Substitutions in a nanobody against the serine-protein kinase RsbW

The target was the serine-protein kinase RsbW from Ignavibacteria.

Target sequence: MKIREYKILSDYKEVTPVCKSIRLFCLKEDFNTSDCNEVEICLIEALNNIIRHAYKEDFTKNIEIDVKISGSDLEIRLTDTGIPRKNFSKPKLEFDPKDIENLPEGGMGLYIIDQLMDEIFYNTNNGVNIFYMKKRFSKPAAV

Starting nanobody, numbered sequentially along the chain: QVQLVESGGGLVQPGRSLRLSCAASGYTISNVKVAWYRQAPGKQRELVASITIFGSTNYADSVKGRFTISRDNGKNTVYLQMNSLKPEDTAVYYCNVRARDYWGQGTQVTVSS

Folding the sequences together gives this model.
């Protein structure tokens, strides 16, 4: 079991560096490149959602990121103290990717995470919000 | 202890319908992807359908338009509605939770005149 903990400002400039660091952590654990790319995509979407909606672009706030790798399992917990998400369910909208004027706003991030992750949940308790994602990778090939 | 228990299989004639259930106990499945797989004798297990946490569905080409996966989180259960059954749908059907690599025992579906 291997753990990485991060604390970043809720600022878009901090998203890319931390997501790259976590992607590299996954690669060092011999997860395939495609799965690591999917983790990076989901993490970017989740962090941008916190910055934009939980903290309303107050870049002085903090996001805590806890990453755990156990065997083939990657677990990520994002902790914020911002405005809780009210509609954490069924962002499932049928959309036509050719019709960019009708793409669902805000729901695109959760839709992508729902497609790529194996487990997700969201809890709010006493002003603390936790967003949880888990991806189970294919067993690393012993090559 | 976690159990996934499939039920609803049986022997039916071609063109008929069956509804499979996957009931989970000891584990809440509302937060995980669930899939149905099938395995015919002498063949590899294949994905039939899957449903995401937020209800997006995916189907194997051979069952599209005939099979429907759904979930009832209140009953901690996932369903596979199988319409217009064909002899080539004959298999043992398994439900699976990928996040934990949980599998049911399987339920036999036989489509035969």

All structures and binding effects here were computed, not measured, and may be mistaken.

Trial 1 made Tyr27Asn/Val32Gln/Thr57Ile in the nanobody. In CDR1, Val32 rested against the target's Glu119 and Tyr27 grazed it, while Thr57 in CDR2 had no lasting contact. The variant was expected to be a much weaker binder. It could not be placed reliably on the target, and no single cause stood out. The starting design remained the template, the running best on which each trial was built.

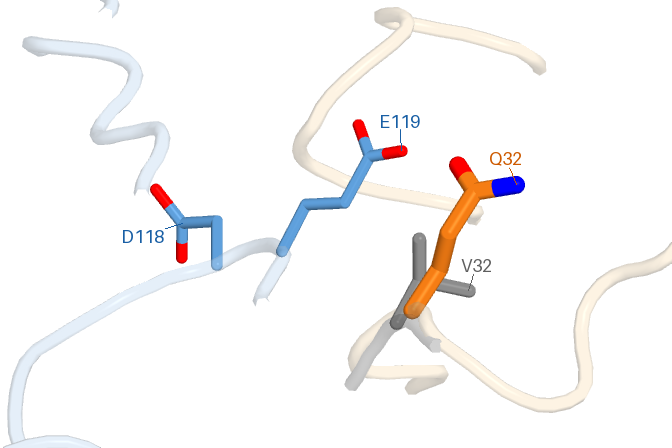
Val32Gln beside target Asp118 and Glu119, with the old side chain gray, the new one orange and target residues blue. Here and below, any dashes link polar atoms that lie close in one sampled model; the description keeps to bonds found in a majority of the models.

Trial 2 introduced Lys33Arg/Asn58Lys. Lys33 in CDR1 hydrogen-bonded to the backbone of target Gln115 and lay against Asp118, pairing with it backbone to backbone. Asn58 in CDR2 had no steady partner. The pair was predicted to boost binding and entered the template. Arg33 kept those contacts, added a salt bridge to Asp118 and reached the backbones of Asp114 and Met117, whereas Lys58 only brushed Gln115. Arginine's ability to donate several hydrogen bonds probably suited this helix end, though it was not tested alone.

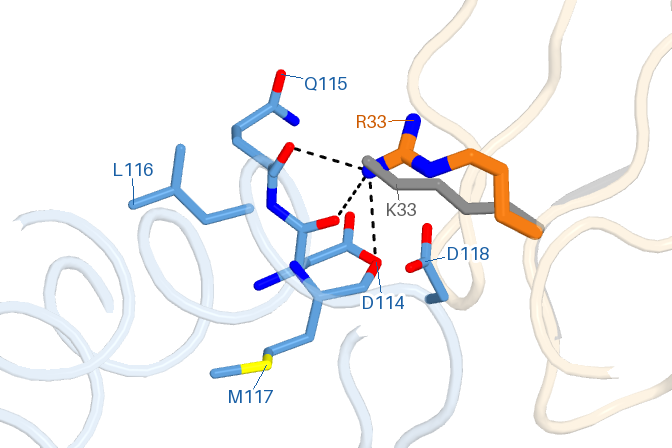
Lys33Arg with target residues Asp114 through Asp118.

Trial 3 combined Thr52Ser/Ala99Leu. Thr52 in CDR2 touched and hydrogen-bonded to target Asp114, and Ala99 in CDR3 sat against Asp118 with its backbone bonded to Lys134. The changes were predicted to be strongly deleterious, and no dependable complex emerged. Leucine may have been too bulky, or threonine's methyl group may have been missed.

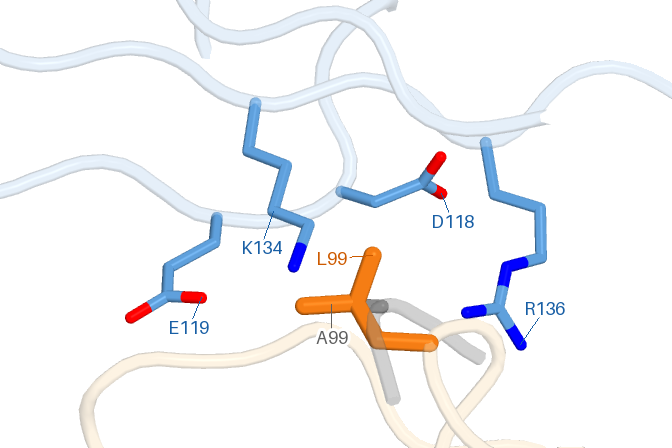
Ala99Leu near target Asp118, Glu119, Lys134 and Arg136.

Trial 4 tested Asn31Asp/Ser56Ala. Asn31 in CDR1 paired with the backbone of target Ile120 and leaned on Phe121, while Ser56 in CDR2 hydrogen-bonded to Gln115. Binding was predicted to diminish sharply. Asp31 kept both contacts, but Ala56 merely skimmed Asp114 and Gln115. The lost hydroxyl was one plausible cause, and the new negative charge near Glu119 another.

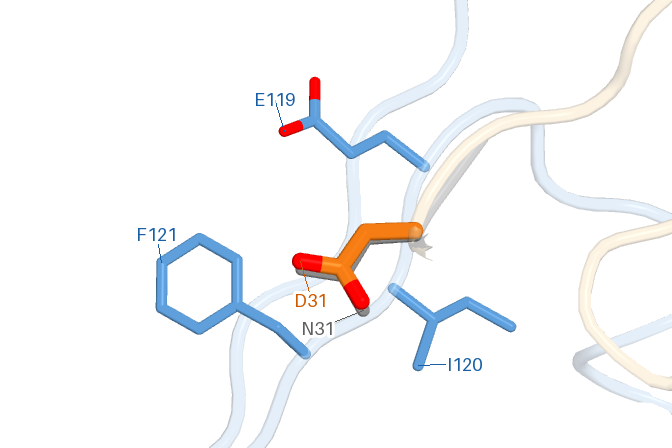
Asn31Asp alongside target Glu119, Ile120 and Phe121.

Trial 5 altered CDR2 with Thr52Ser/Ile53Lys/Phe54Ile. All three original residues hydrogen-bonded to target Asp114, the last two through their backbones. Ile53 also touched Ile120, and the Phe54 ring nestled among Phe88, Ser89, Lys90, Leu110 and Asp114. A far weaker binder was expected, and its position on the target was uncertain. Removing the ring while putting a charge beside Ile120 could have spoiled the nonpolar packing.

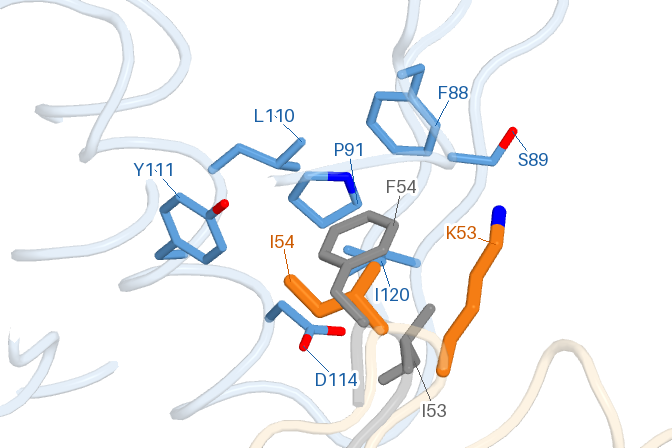
Phe54Ile and Ile53Lys near target Phe88, Leu110, Asp114 and Ile120.

Trial 6 made Ser56Glu alone, replacing the hydroxyl that bonded to target Gln115. This was predicted to be highly deleterious. Glu56 formed a salt bridge with Lys90 and lay against Tyr111, but the Gln115 bond was gone. The new ion pair apparently did not make up for displacing a short polar side chain close to the acidic Asp114.

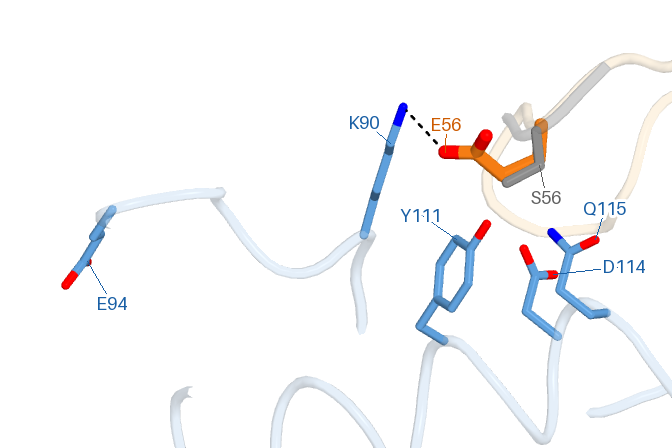
Ser56Glu among target Lys90, Tyr111, Asp114 and Gln115.

Trial 7 reversed a CDR3 charge with Arg98Asp. Arg98 formed a salt bridge with target Asp118 and hydrogen-bonded to the backbone of Arg136. The reversal was predicted to diminish binding greatly and left no credible binding mode. Aspartate could supply neither interaction and would probably be repelled by Asp118.

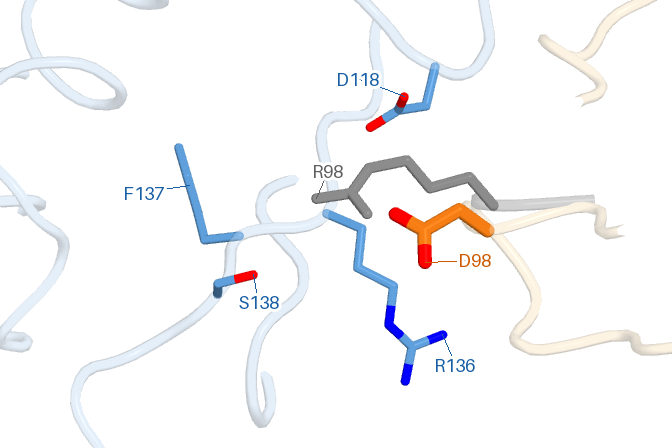
Arg98Asp near target Asp118 and Arg136.

Trial 8 made Phe54Trp/Ala99Ser/Asp101Glu. Phe54 occupied the site by target Phe88 and Leu110, while in CDR3 Ala99 contacted Asp118 and Lys134, and Asp101 rested on Arg136. Although each change was fairly conservative, the result was expected to be a much weaker binder. Without a trustworthy complex, the loss could not be traced to any one of them.

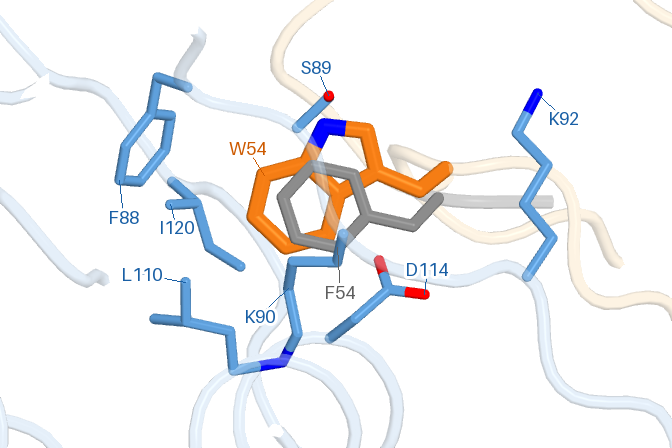
Phe54Trp near target Phe88, Lys90, Leu110 and Asp114.

Trial 9 applied Tyr27Phe/Asn31Arg/Phe54Val. Tyr27 scarcely reached target Glu119, Asn31 met Ile120 and Phe121, and Phe54 spanned the Phe88 loop and the neighboring helix. The set was predicted to be very deleterious. Phe27 had no steady contact and Arg31 preserved those of Asn31, but Val54 held only Asp114, and the nanobody's Arg33 lost its salt bridge. Valine was probably too small to replace the ring.

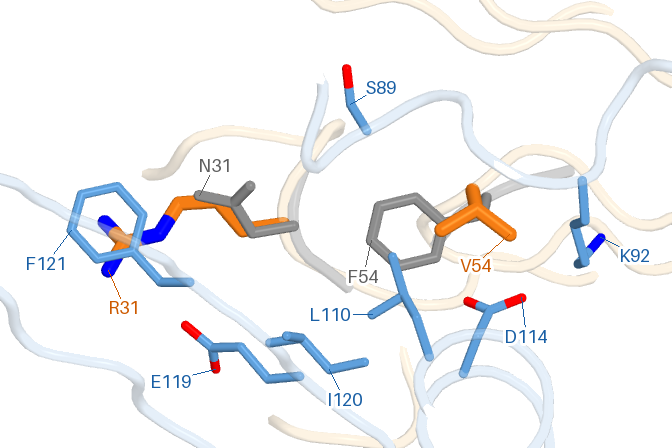
Phe54Val and Asn31Arg with target Leu110, Asp114, Ile120 and Phe121.

Trial 10 shortened one CDR2 side chain with Ile53Val. Ile53 touched target Ile120 and bonded to Asp114 through its backbone. The substitution was predicted to be beneficial and joined the template. Val53 kept both contacts, and its neighbor Phe54 now reached Ile120 as well, although Arg33 lost its bond to the Asp114 backbone. The smaller residue may have let the ring settle more closely.

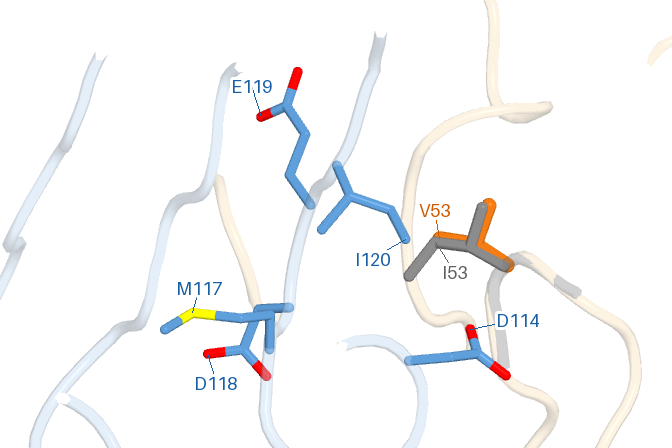
Ile53Val beside target Asp114 and Ile120.

Trial 11 introduced Phe54Thr/Ser56Asn. Phe54 now contacted target Phe88 through Pro91, Leu110, Asp114 and Ile120, and Ser56 still bonded to Gln115. Together the changes were predicted to diminish binding severely. Both new side chains hydrogen-bonded to Asp114, but the Gln115 bond disappeared and Thr54 touched only Lys90 and Asp114. Extra polar bonds seemed a poor exchange for broad aromatic packing.

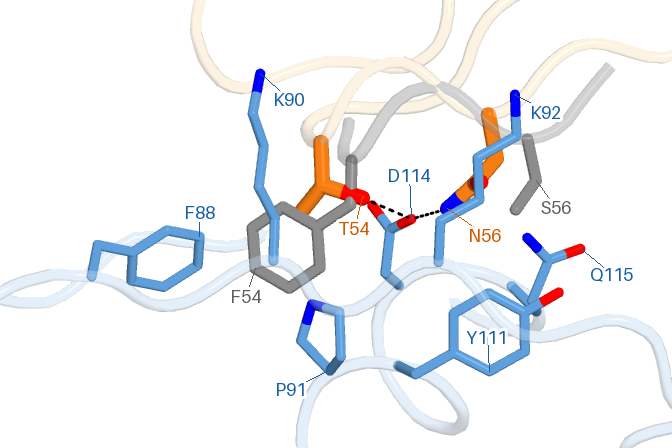
Phe54Thr and Ser56Asn near target Phe88, Lys90, Asp114 and Gln115.

Trial 12 made Val32Leu, at the CDR1 position lying against target Glu119. The variant was expected to be a weaker binder. Leu32 still touched Glu119, and Arg33 even regained its bond to the Asp114 backbone, so the contacts did not explain the decline.

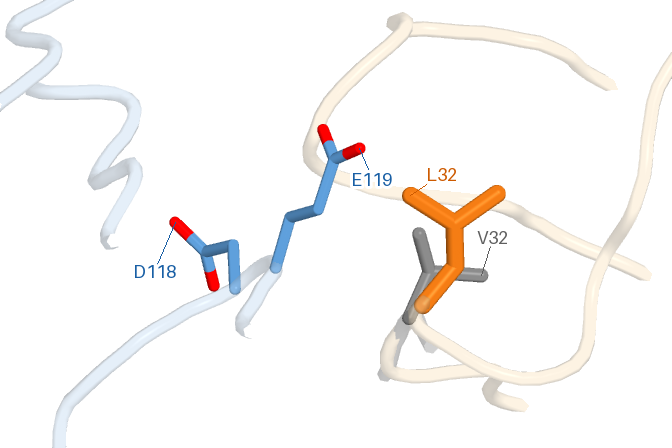
Val32Leu next to target Asp118 and Glu119.

Trial 13 tested Phe54Ile alone, removing the ring that lay among target Phe88, Leu110 and Ile120. It was predicted to be deleterious. Ile54 kept the backbone bond to Asp114 but rested only on that residue and Tyr111. Arg33 recovered its Asp114 bond and ceased to lie against Asp118. Hydrophobicity alone appeared insufficient at position 54 without the ring's reach and flat shape.

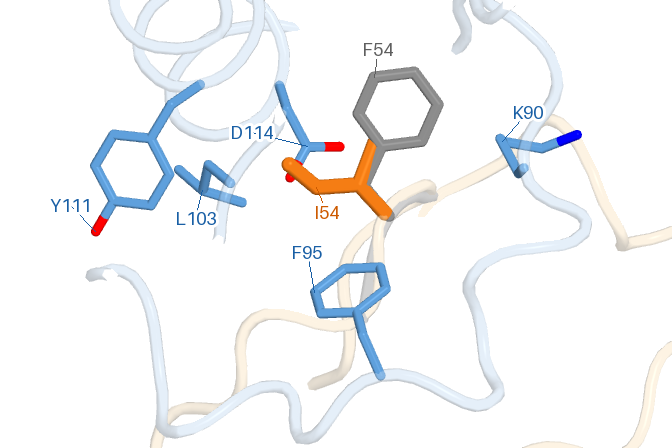
Phe54Ile with target Lys90, Tyr111 and Asp114, the earlier nanobody superimposed on the new pose.

Trial 14 combined Phe54Trp/Ser56Lys/Asp101Lys, whose original residues met the target at the Phe88 site, Gln115 and Arg136, respectively. A large drop in binding was predicted. Trp54 retained most of the ring contacts and bonded to the Ser89 backbone. Lys56 hydrogen-bonded to Tyr111 instead of Gln115, and Lys101 put a positive charge beside Arg136. The two lysines were the likelier culprits, though neither was isolated.

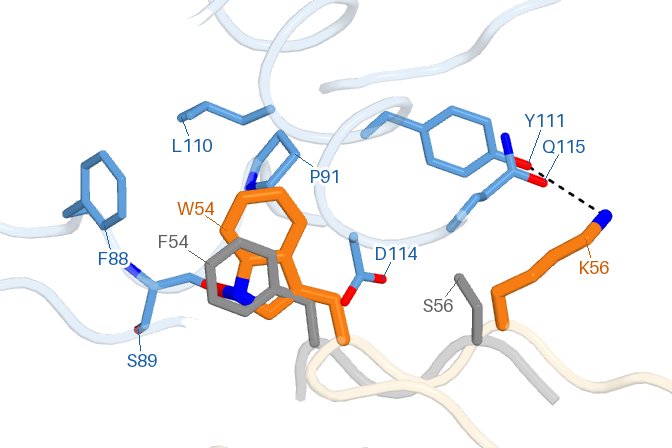
Phe54Trp and Ser56Lys near target Phe88, Ser89, Tyr111 and Gln115.

Trial 15 made Arg33Tyr/Thr52Gln/Ala99Leu. Arg33 bound target Asp118 and the backbones of Gln115 and Met117, Thr52 held Asp114, and Ala99 met Asp118 and Lys134. The combination was predicted to be strongly deleterious, with no convincing placement on the target. Tyrosine could not reproduce arginine's charged network, and the other two residues may have crowded the interface.

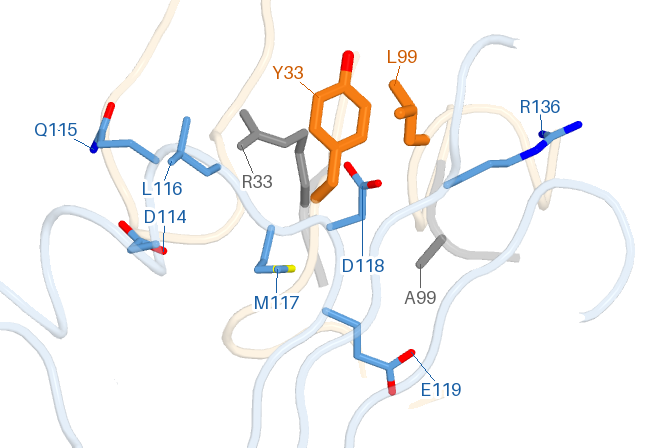
Arg33Tyr and Ala99Leu near target Asp114 through Glu119 and Arg136, the variant superimposed on the template's pose.

Trial 16 tried Val32Lys/Phe54Trp/Arg100Asp. Val32 touched target Glu119 and Phe54 filled its usual site, while Arg100 in CDR3 formed a salt bridge with Glu119 but sat near the like-charged Lys134. The net effect was predicted to be neutral, and the template stayed unchanged. Lys32 paired with Glu119, Trp54 matched the old ring's contacts, and Asp100 paired with Lys134 while lying near Glu119. The nanobody's Asn31 shifted from Phe121 to Glu119. Tryptophan thus seemed tolerable in this setting, although gains and losses may have canceled.

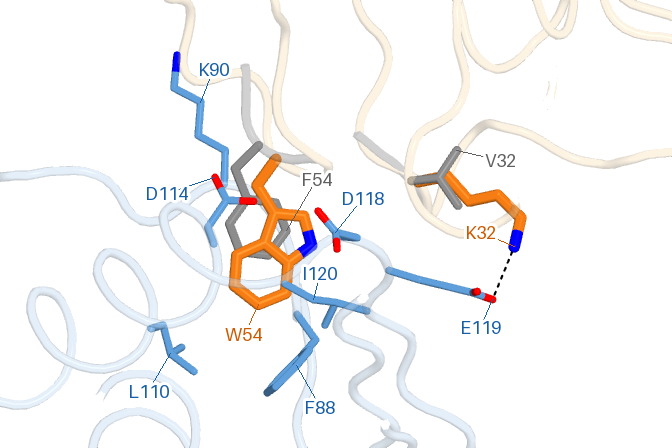
Phe54Trp and Val32Lys with target Phe88, Leu110, Glu119 and Ile120.

Trial 17 made Val34Leu/Arg98Lys/Arg100Glu. Val34 in CDR1 had no lasting target contact, Arg98 engaged target Asp118 and Arg136, and Arg100 lay between Glu119 and Lys134. The variant was expected to be a stronger binder and became the template. Lys98 kept the Asp118 salt bridge and the bond to the Arg136 backbone, Glu100 paired with Lys134 despite the nearby Glu119, and Leu34 still made no steady contact. Pairing with Lys134 may have helped, but Asp100 had done so in a neutral trial, and no substitution could be credited individually.

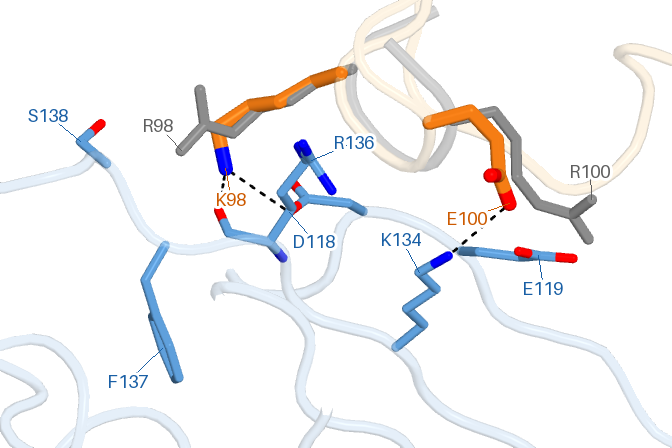
Arg98Lys and Arg100Glu with target Asp118, Glu119, Lys134 and Arg136.

That variant was the best overall. It carried Lys33Arg/Val34Leu/Ile53Val/Asn58Lys/Arg98Lys/Arg100Glu and was expected to be a much stronger binder than the starting nanobody, with a confidently modelled interface.

Final sequence: QVQLVESGGGLVQPGRSLRLSCAASGYTISNVRLAWYRQAPGKQRELVASITVFGSTKYADSVKGRFTISRDNGKNTVYLQMNSLKPEDTAVYYCNVKAEDYWGQGTQVTVSS

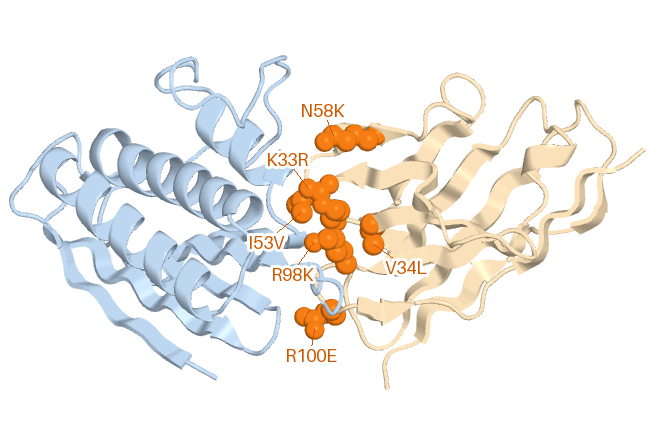
The final complex, with the target pale blue, the nanobody pale orange and side chains that differ from the start as orange spheres.

Overall, the predictions favored a binder that gripped target Asp114 and Asp118 and paired with the backbone of Ile120 through its own Asn31. Around Asp118 they favored positive side chains, arginine at nanobody position 33 and lysine or arginine at 98, with a small alanine at 99. Along the helix they favored Thr52 and the backbones of residues 53 and 54 bonding to Asp114, and a short Ser56 bonding to Gln115. Nonpolar packing was best served by valine at 53 and an aromatic ring at 54, with phenylalanine the best supported. Acidic residues at 100 and 101, facing target Lys134 and Arg136, were compatible with the best design, though their separate value remained uncertain.

The clearest things to avoid, each predicted to be deleterious alone, were aspartate at 98, glutamate at 56, isoleucine at 54 and leucine at 32. Every variant that altered Thr52, Ser56 or Ala99 was also expected to bind much more weakly, although nearly all carried other substitutions. New salt bridges or hydrogen bonds did not rescue predicted binding when they came at the cost of the ring at 54 or the bond to Gln115.